Antibody Fv variants against GarA

The target was the glycogen accumulation regulator GarA, with this sequence: MILKLTPLIKGSGPSILLQRPIYLVGRHRECDLRLDLPKISRRHCCLALAYDRLFIRDLGSRNGVRVNGRDVAETQLFRGDEIAIGPLIFRVEEEIPRGASPSPASASRRTSASPQGADEPPEIDLVPLDDV

The site spanned strands and loops of GarA. It included the charged residues R27, R29, R34, D36 and R42, along with nonpolar ones such as P14, I16, L35 and L37.

The binder was an antibody Fv, starting from these sequences: VH: QVQLVQSGAEVKKPGASVKVSCKGSGYAFNIPVIHWVRQAPGQRLEWIGEIDVEDSDPYYNQKFKGRVTLTVDISASTAYMELSSLRSEDTAVYYCARPAGGIVILDQLGVWGQGTLVTVSS VL: DVVMTQSPLSLPVTPGEPASISCRSSQSLLSSVGLIELNWYLQKPGQSPQLLIYGASNRASGVPDRFSGSGSGTDFTLKISRVEAEDVGVYYCMQSLSAPWTFGQGTKVEIK

Predicted structure:
Amino acid sequence: MILKLTPLIKGSGPSILLQRPIYLVGRHRECDLRLDLPKISRRHCCLALAYDRLFIRDLGSRNGVRVNGRDVAETQLFRGDEIAIGPLIFRVEEEIPRGASPSPASASRRTSASPQGADEPPEIDLVPLDDV
Amino acid sequence: QVQLVQSGAEVKKPGASVKVSCKGSGYAFNIPVIHWVRQAPGQRLEWIGEIDVEDSDPYYNQKFKGRVTLTVDISASTAYMELSSLRSEDTAVYYCARPAGGIVILDQLGVWGQGTLVTVSS
Amino acid sequence: DVVMTQSPLSLPVTPGEPASISCRSSQSLLSSVGLIELNWYLQKPGQSPQLLIYGASNRASGVPDRFSGSGSGTDFTLKISRVEAEDVGVYYCMQSLSAPWTFGQGTKVEIK
């Protein structure tokens, strides 16, 4: 099972596939997920995939991380959870593996399950999407 | 409207320095990074580096490290690129640029200054 | 540094006809989060570059539907379904995966 983060802000980008054990998230150019926006710390949070479990940990960011509207220091994420990193909101979704015949390209997509859910995105202070 | 307006053309001798300014208007500096790119006559575009405007933290293309200095004056909404020890091959149009707003997850340069011609004549 | 190679370097076209520009990178442009870090820019005569395509296939705001991008890995294509007179200029691909960001040589599109 492959988990993905789907941005909920219209036009903010495609879904992000989570296939590595650790992702650094933040404004810094060396982050695995670079979010070059105000209110996002240079090293904001990390995502960790351990076995079939996904976790998020705030790395002492100025504006924190919220999961389903609650500030968290660290928590497990499940399918359907909504995470806020600064002004951006993502939903944790699952890509269901297809086919009975694994290929070398698909063998690394071991699965973890999270429910898909819906929450209203929080109010945010974003710059205009088309121009600043 | 977001705009990046650069300083005027410069003529320099080899060995001199040049400092190009890039002034933002509208919400031009509410995006945390400004990039610099140059284009020598008839040549491809070449990335010089970027600066995080909140922390004044530059990152340079190694080709220019030691000769380029990127700075920002947040209160003036102005970024600067200084290039020292100029050579004739530094003759180029120098651009500042930033990401377009709203394209957050993918890297891109959606807003560009008008360019500054720097001519280094021996 | 990632080397970007465009072909053709010169592309004379007749208005109303399609055009296709190829870009190849010396390494995959797929990021660790599954994004493709390839841009296309148009530099019209006497102007600054303008963003056409980001993420290999996404049109920037205000870019006409006749422009489309495709490709993955190391091979990318920009297509113009019906070239118009205002499409003349030099087209550049750029990778934004690995610093320094690097551009292709450019493809000069002109009306014949």
């Amino acid at each position: 099972m492959i988990l993905k983060l789907t941005p909920l802000i219209k036009g903010s980008g495609p879904s992000i596939l989570l296939q590595r054990p650790i992702y650094l998230v933040g404004r810094h150019r060396e982050c695995d997920l670079r979010l070059d926006l105000p209110k996002i710390s240079r090293r904001h949070c990390c995502l960790a995939l351990a076995y079939d479990r996904l976790f998020i940990r705030d790395l002492g960011s100025r504006n924190g991380v919220r999961v389903n509207g609650r500030d968290v220091a660290e928590t497990q994420l499940f399918r359907g959870d909504e995470i806020a990193i600064g002004p951006l909101i993502f939903r944790v979704e699952e890509e269901i593996p297809r086919g009975a015949s694994p290929s070398p390209a698909s063998a690394s997509r071991r699965t973890s399950a999270s429910p898909q859910g819906a929450d209203e995105p929080p109010e945010i202070d974003l710059v205009p999407l088309d121009d600043v | 409207q977001v705009q990046l307006v650069q300083s005027g053309a410069e003529v320099k001798k080899p060995g001199a320095s040049v400092k190009v300014s890039c002034k933002g208007s509208g919400y031009a500096f509410n995006i945390p990074v400004i990039h610099w790119v140059r284009q020598a006559p008839g040549q491809r575009l070449e990335w010089i580096g970027e600066i995080d405007v909140e922390d004044s933290d530059p990152y340079y293309n190694q080709k220019f490290k030691g000769r380029v200095t990127l700075t920002v004056d947040i209160s003036a909404s102005t970024a600067y690129m200084e290039l020292s020890s100029l050579r004739s091959e530094d003759t180029a149009v120098y651009y500042c640029a930033r990401p377009a707003g709203g394209i957050v997850i993918l890297d891109q340069l959606g807003v560009w200054g008008q360019g500054t011609l720097v001519t280094v004549s021996s | 540094d990632v080397v970007m190679t465009q072909s053709p370097l010169s592309l004379p076209v007749t208005p109303g006809e399609p055009a296709s520009i190829s870009c190849r990178s010396s390494q995959s442009l797929l990021s660790s989060v599954g994004l493709i870090e390839l841009n296309w820019y148009l530099q019209k005569p006497g102007q600054s570059p303008q963003l056409l395509i980001y993420g290999a296939s996404n049109r920037a705001s205000g870019v006409p539907d006749r422009f489309s991008g495709s490709g993955s890995g190391t091979d990318f294509t920009l297509k113009i379904s019906r070239v118009e007179a205002e499409d003349v200029g030099v087209y550049y691909c750029m990778q934004s995966l690995s610093a320094p960001w690097t551009f292709g040589q450019g493809t000069k599109v002109e009306i014949k």

Numbering ran sequentially along each chain, not by an antibody scheme. All structures and outcomes here were computed, and none was measured. Each step made one substitution in the working design, the best variant up to that point, and was compared with it.

Step 1 changed D to N at heavy-chain position 52, in CDR-H2, and predicted binding was weaker. The aspartate had formed salt bridges with target R27 and R42. The variant could not be placed reliably, but asparagine has nearly the same shape without the charge, so losing those bridges was the likely cause.

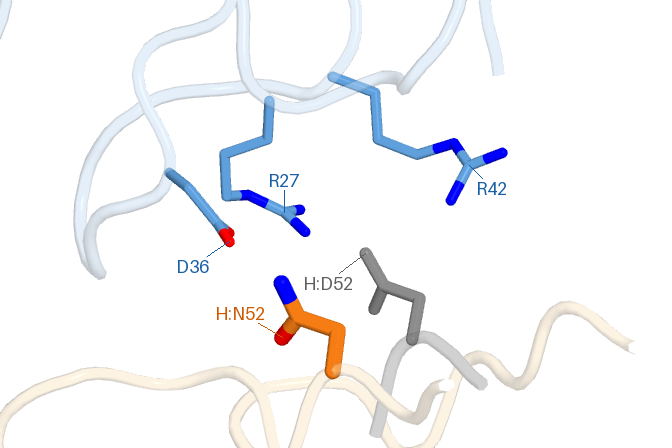
D to N at heavy-chain position 52, with the old side chain in gray, the new one in orange and target R27, D36 and R42 in blue. Here and below, any dashes link polar atoms that lie close in one sampled model; the text goes by what most predictions agree on, which may be fewer bonds.

Step 2, P to I at heavy-chain position 32 in CDR-H1, scored below the working design. Proline had nestled against target R27, D36, L37 and P38. No dependable structure emerged for isoleucine, which may have lacked the compact fit or backbone restraint of the ring.

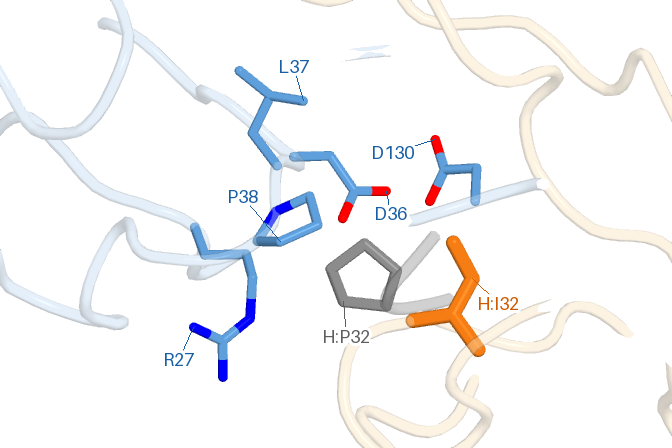
P to I at heavy-chain position 32, with target R27, D36, L37, P38 and D130.

In step 3, D to T at heavy-chain position 52 was computed to be unfavorable. Its geometry was uncertain, but threonine, like asparagine, offered no charge to target R27 and R42. Together the two results suggested that polarity alone was not enough here.

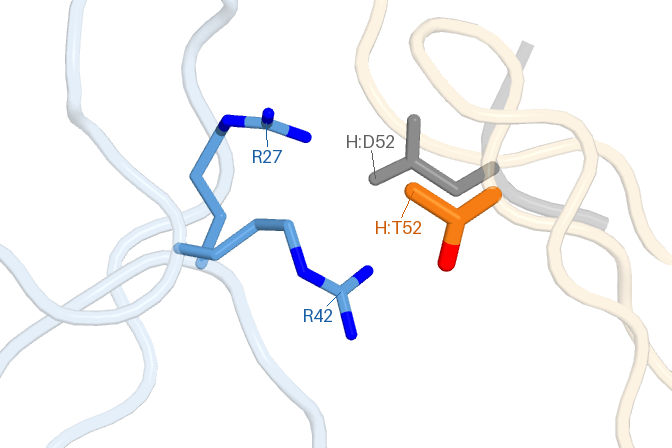
D to T at heavy-chain position 52, with target R27 and R42.

Step 4 exchanged V for M at heavy-chain position 104, in CDR-H3, leaving predicted binding about the same. Valine had touched target L37. Methionine is also nonpolar and might have served similarly, though its contacts could not be established. Valine stayed.

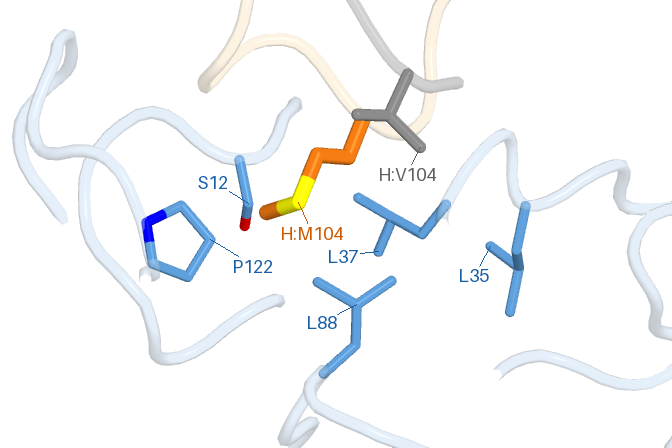
V to M at heavy-chain position 104, with target S12, L35, L37, L88 and P122.

With step 5, I to W at heavy-chain position 105 in CDR-H3, the modelled interaction got weaker. Isoleucine had sat among target P7, S12, I16 and F90. The much larger indole may not have fitted there, although there was no trustworthy structure to confirm this.

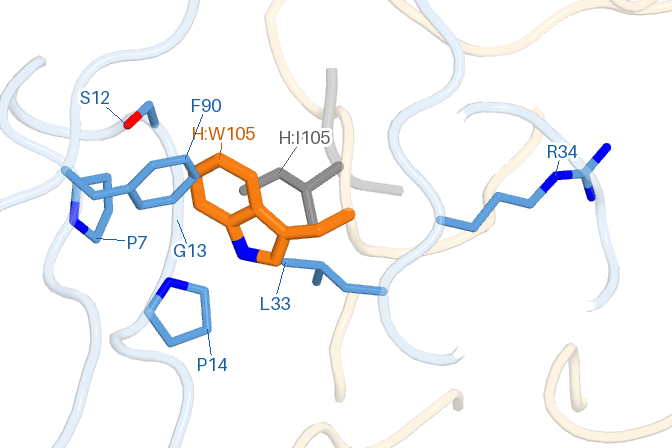
I to W at heavy-chain position 105, with target P7, S12, G13, P14, L33, R34 and F90.

Step 6, S to T at light-chain position 32 in CDR-L1, scored about level with the working design. Serine had leaned on and hydrogen-bonded to target R20, with a backbone hydrogen bond to target Y23. Threonine kept a hydroxyl that could plausibly do the same work, but its placement was unresolved. The starting sequence remained the working design.

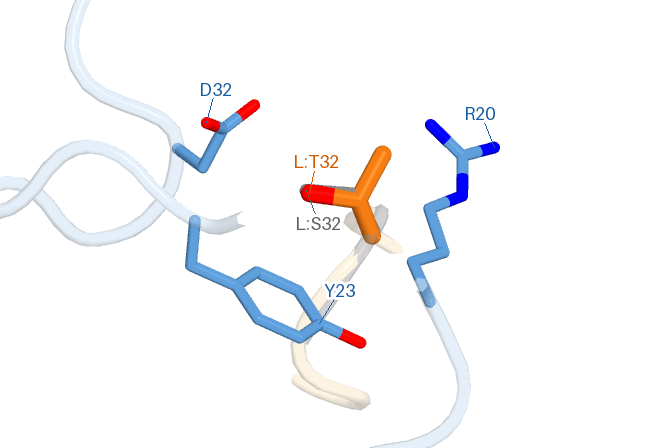
S to T at light-chain position 32, with target R20, Y23 and D32.

Step 7 changed V to F at heavy-chain position 33, in CDR-H1, and predicted binding was stronger. Valine had reached only target D36, whereas phenylalanine also met target R27 and R34. Aromatic rings pair well with the flat, charged ends of arginines, which may explain the gain. The Fv also shifted, bringing light-chain L35 against target I16. The substitution was carried forward.

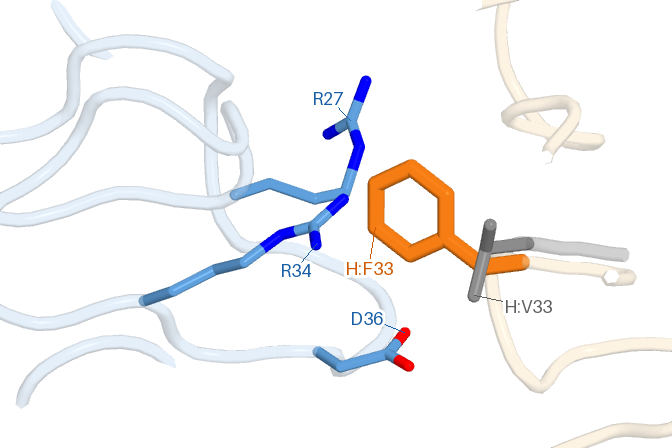
V to F at heavy-chain position 33, with target R27, R34 and D36.

In step 8, V to I at light-chain position 33 in CDR-L1 was computed to be roughly neutral. Isoleucine kept valine's contacts with target I16, Y23 and D32 and added target L33, but lost a backbone hydrogen bond with target L17. As the Fv moved, heavy-chain I105 gained contact with target I16 and L33, while light-chain S32 lost its bond to target Y23 and light-chain L35 left target I16. Gains and losses seemed to cancel, and valine was retained.

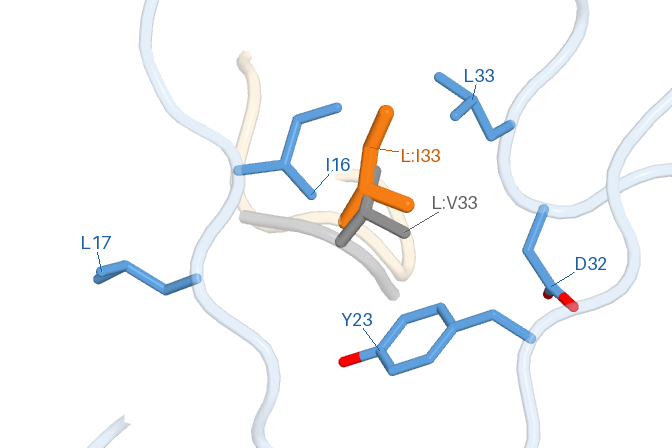
V to I at light-chain position 33, with target I16, L17, Y23, D32 and L33.

Step 9, Y to D at heavy-chain position 59 in CDR-H2, made the Fv far less likely to bind, by the model. Tyrosine had rested against target R29, and the variant gave no reliable complex. An acid might seem suited to an arginine, but this one removed a broad ring and may have crowded more negative charge beside heavy-chain E50, D52, E54, D55 and D57.

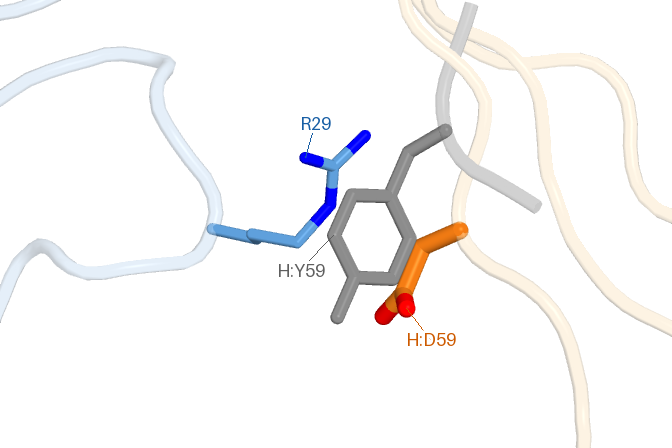
Y to D at heavy-chain position 59, with target R29.

Step 10 changed P to N at heavy-chain position 32 and scored below the working design. Proline's contacts with target R27, D36, L37 and P38 shrank to a graze of D36, and a new contact between heavy-chain I31 and target P38 evidently did not compensate. With both a nonpolar and a polar replacement faring worse, proline's particular shape appeared to matter.

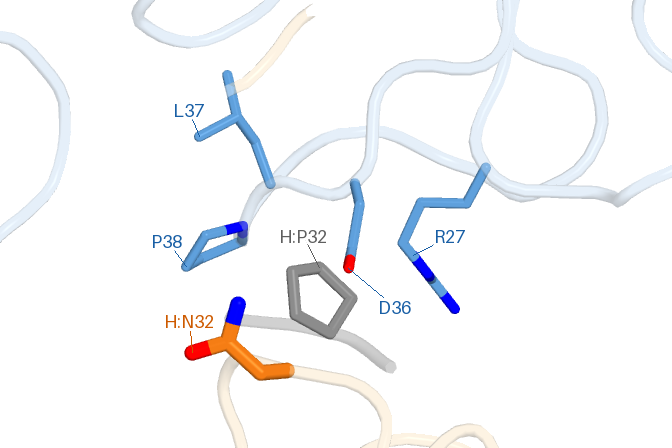
P to N at heavy-chain position 32, with target R27, D36, L37 and P38.

In step 11, D to W at heavy-chain position 107 in CDR-H3 was computed to be favorable. Aspartate had hardly reached target R34. Tryptophan hydrogen-bonded to that residue's backbone and lay across target R34, L35 and D36, probably helping by supplying a large surface and a donor together. Heavy-chain P99 came into contact with target D36 as heavy-chain F33 lost it. W107 joined F33 in the working design.

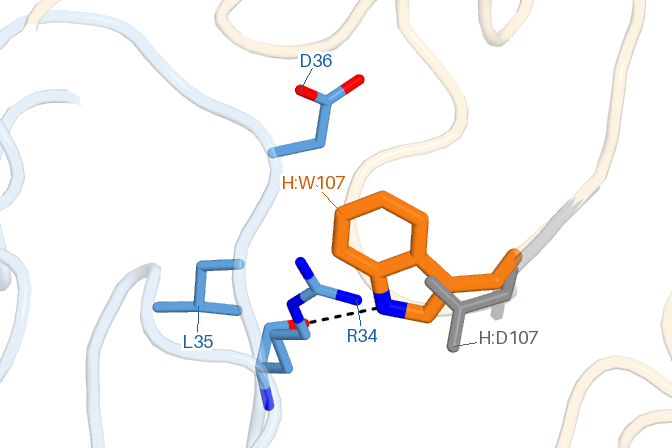
D to W at heavy-chain position 107, with target R34, L35 and D36.

Step 12, Y to F at heavy-chain position 59, left the modelled interaction essentially unchanged. Both rings lay against target R29. Set beside the aspartate result, this suggested that the ring mattered and the hydroxyl was dispensable. Tyrosine was kept.

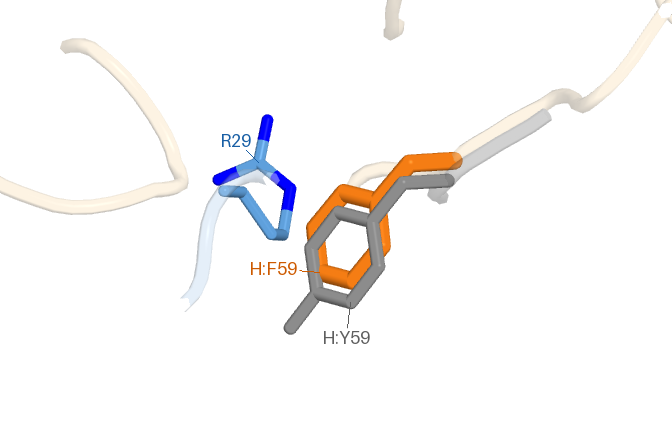
Y to F at heavy-chain position 59, with target R29.

After step 13, S to F at light-chain position 32, predicted binding was much the same, and serine stayed. Either residue touched target R20 and made a backbone hydrogen bond to target Y23. As threonine had also been tolerated, this position seemed to depend little on its side chain.

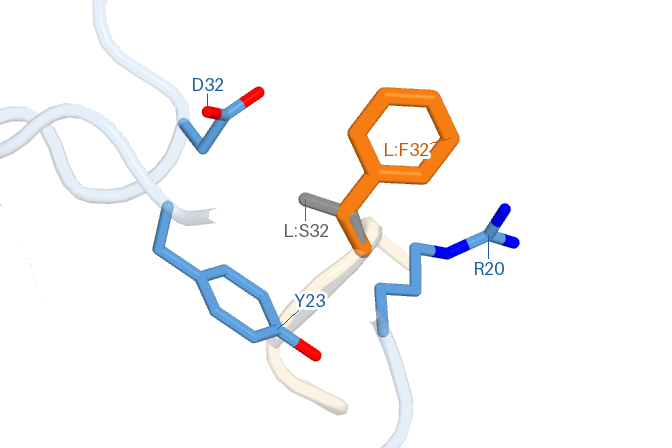
S to F at light-chain position 32, with target R20, Y23 and D32.

Step 14 changed P to N at heavy-chain position 99, in CDR-H3, and the modelled interaction got far stronger. Proline had only touched target D36, while asparagine also hydrogen-bonded to it. Heavy-chain F33 regained contact with that aspartate and added a backbone hydrogen bond to it, and heavy-chain N30 met target P38. These gains apparently outweighed the withdrawal of heavy-chain V104 from target L35 and L37, and of heavy-chain I105 from target F90. Removing proline may also have let the loop settle differently. The substitution was kept.

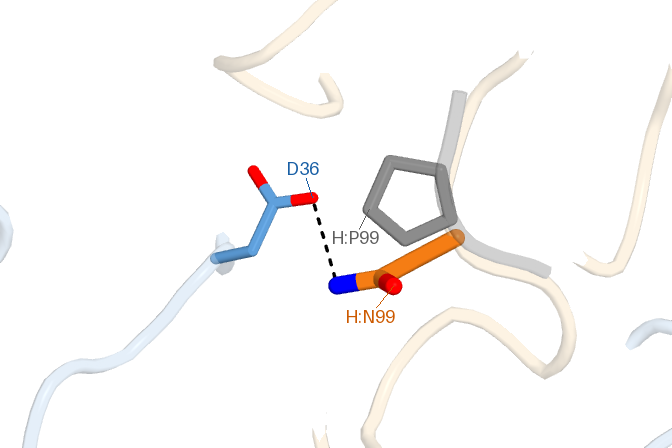
P to N at heavy-chain position 99, with target D36.

The best design overall combined V to F at position 33, D to W at position 107 and P to N at position 99, all heavy-chain substitutions. It scored far above the start and had a confidently predicted interface. Its sequences were: VH: QVQLVQSGAEVKKPGASVKVSCKGSGYAFNIPFIHWVRQAPGQRLEWIGEIDVEDSDPYYNQKFKGRVTLTVDISASTAYMELSSLRSEDTAVYYCARNAGGIVILWQLGVWGQGTLVTVSS VL: DVVMTQSPLSLPVTPGEPASISCRSSQSLLSSVGLIELNWYLQKPGQSPQLLIYGASNRASGVPDRFSGSGSGTDFTLKISRVEAEDVGVYYCMQSLSAPWTFGQGTKVEIK

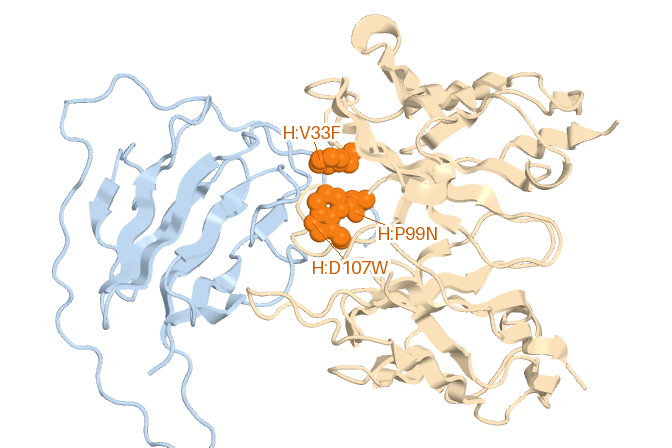
The whole final complex, with the target in pale blue, the binder in pale orange and side chains that differ from the start as orange spheres.

The predictions favored an acidic CDR-H2 facing target R27, R29, R34 and R42, with a negative charge at heavy-chain position 52. They also favored aromatic rings beside target arginines at heavy-chain positions 33, 59 and 107, proline at heavy-chain position 32, and a hydrogen-bonding asparagine at heavy-chain position 99 facing target D36. Aliphatic side chains at heavy-chain positions 103, 105 and 106 and light-chain positions 33 and 35 covered the nonpolar part of the site. Heavy-chain position 104 and light-chain positions 32 and 33 tolerated the replacements tried. By the model, the heavy-chain changes to avoid were neutralizing D52, replacing P32, trading the ring at position 59 for an acid, and enlarging I105 to tryptophan.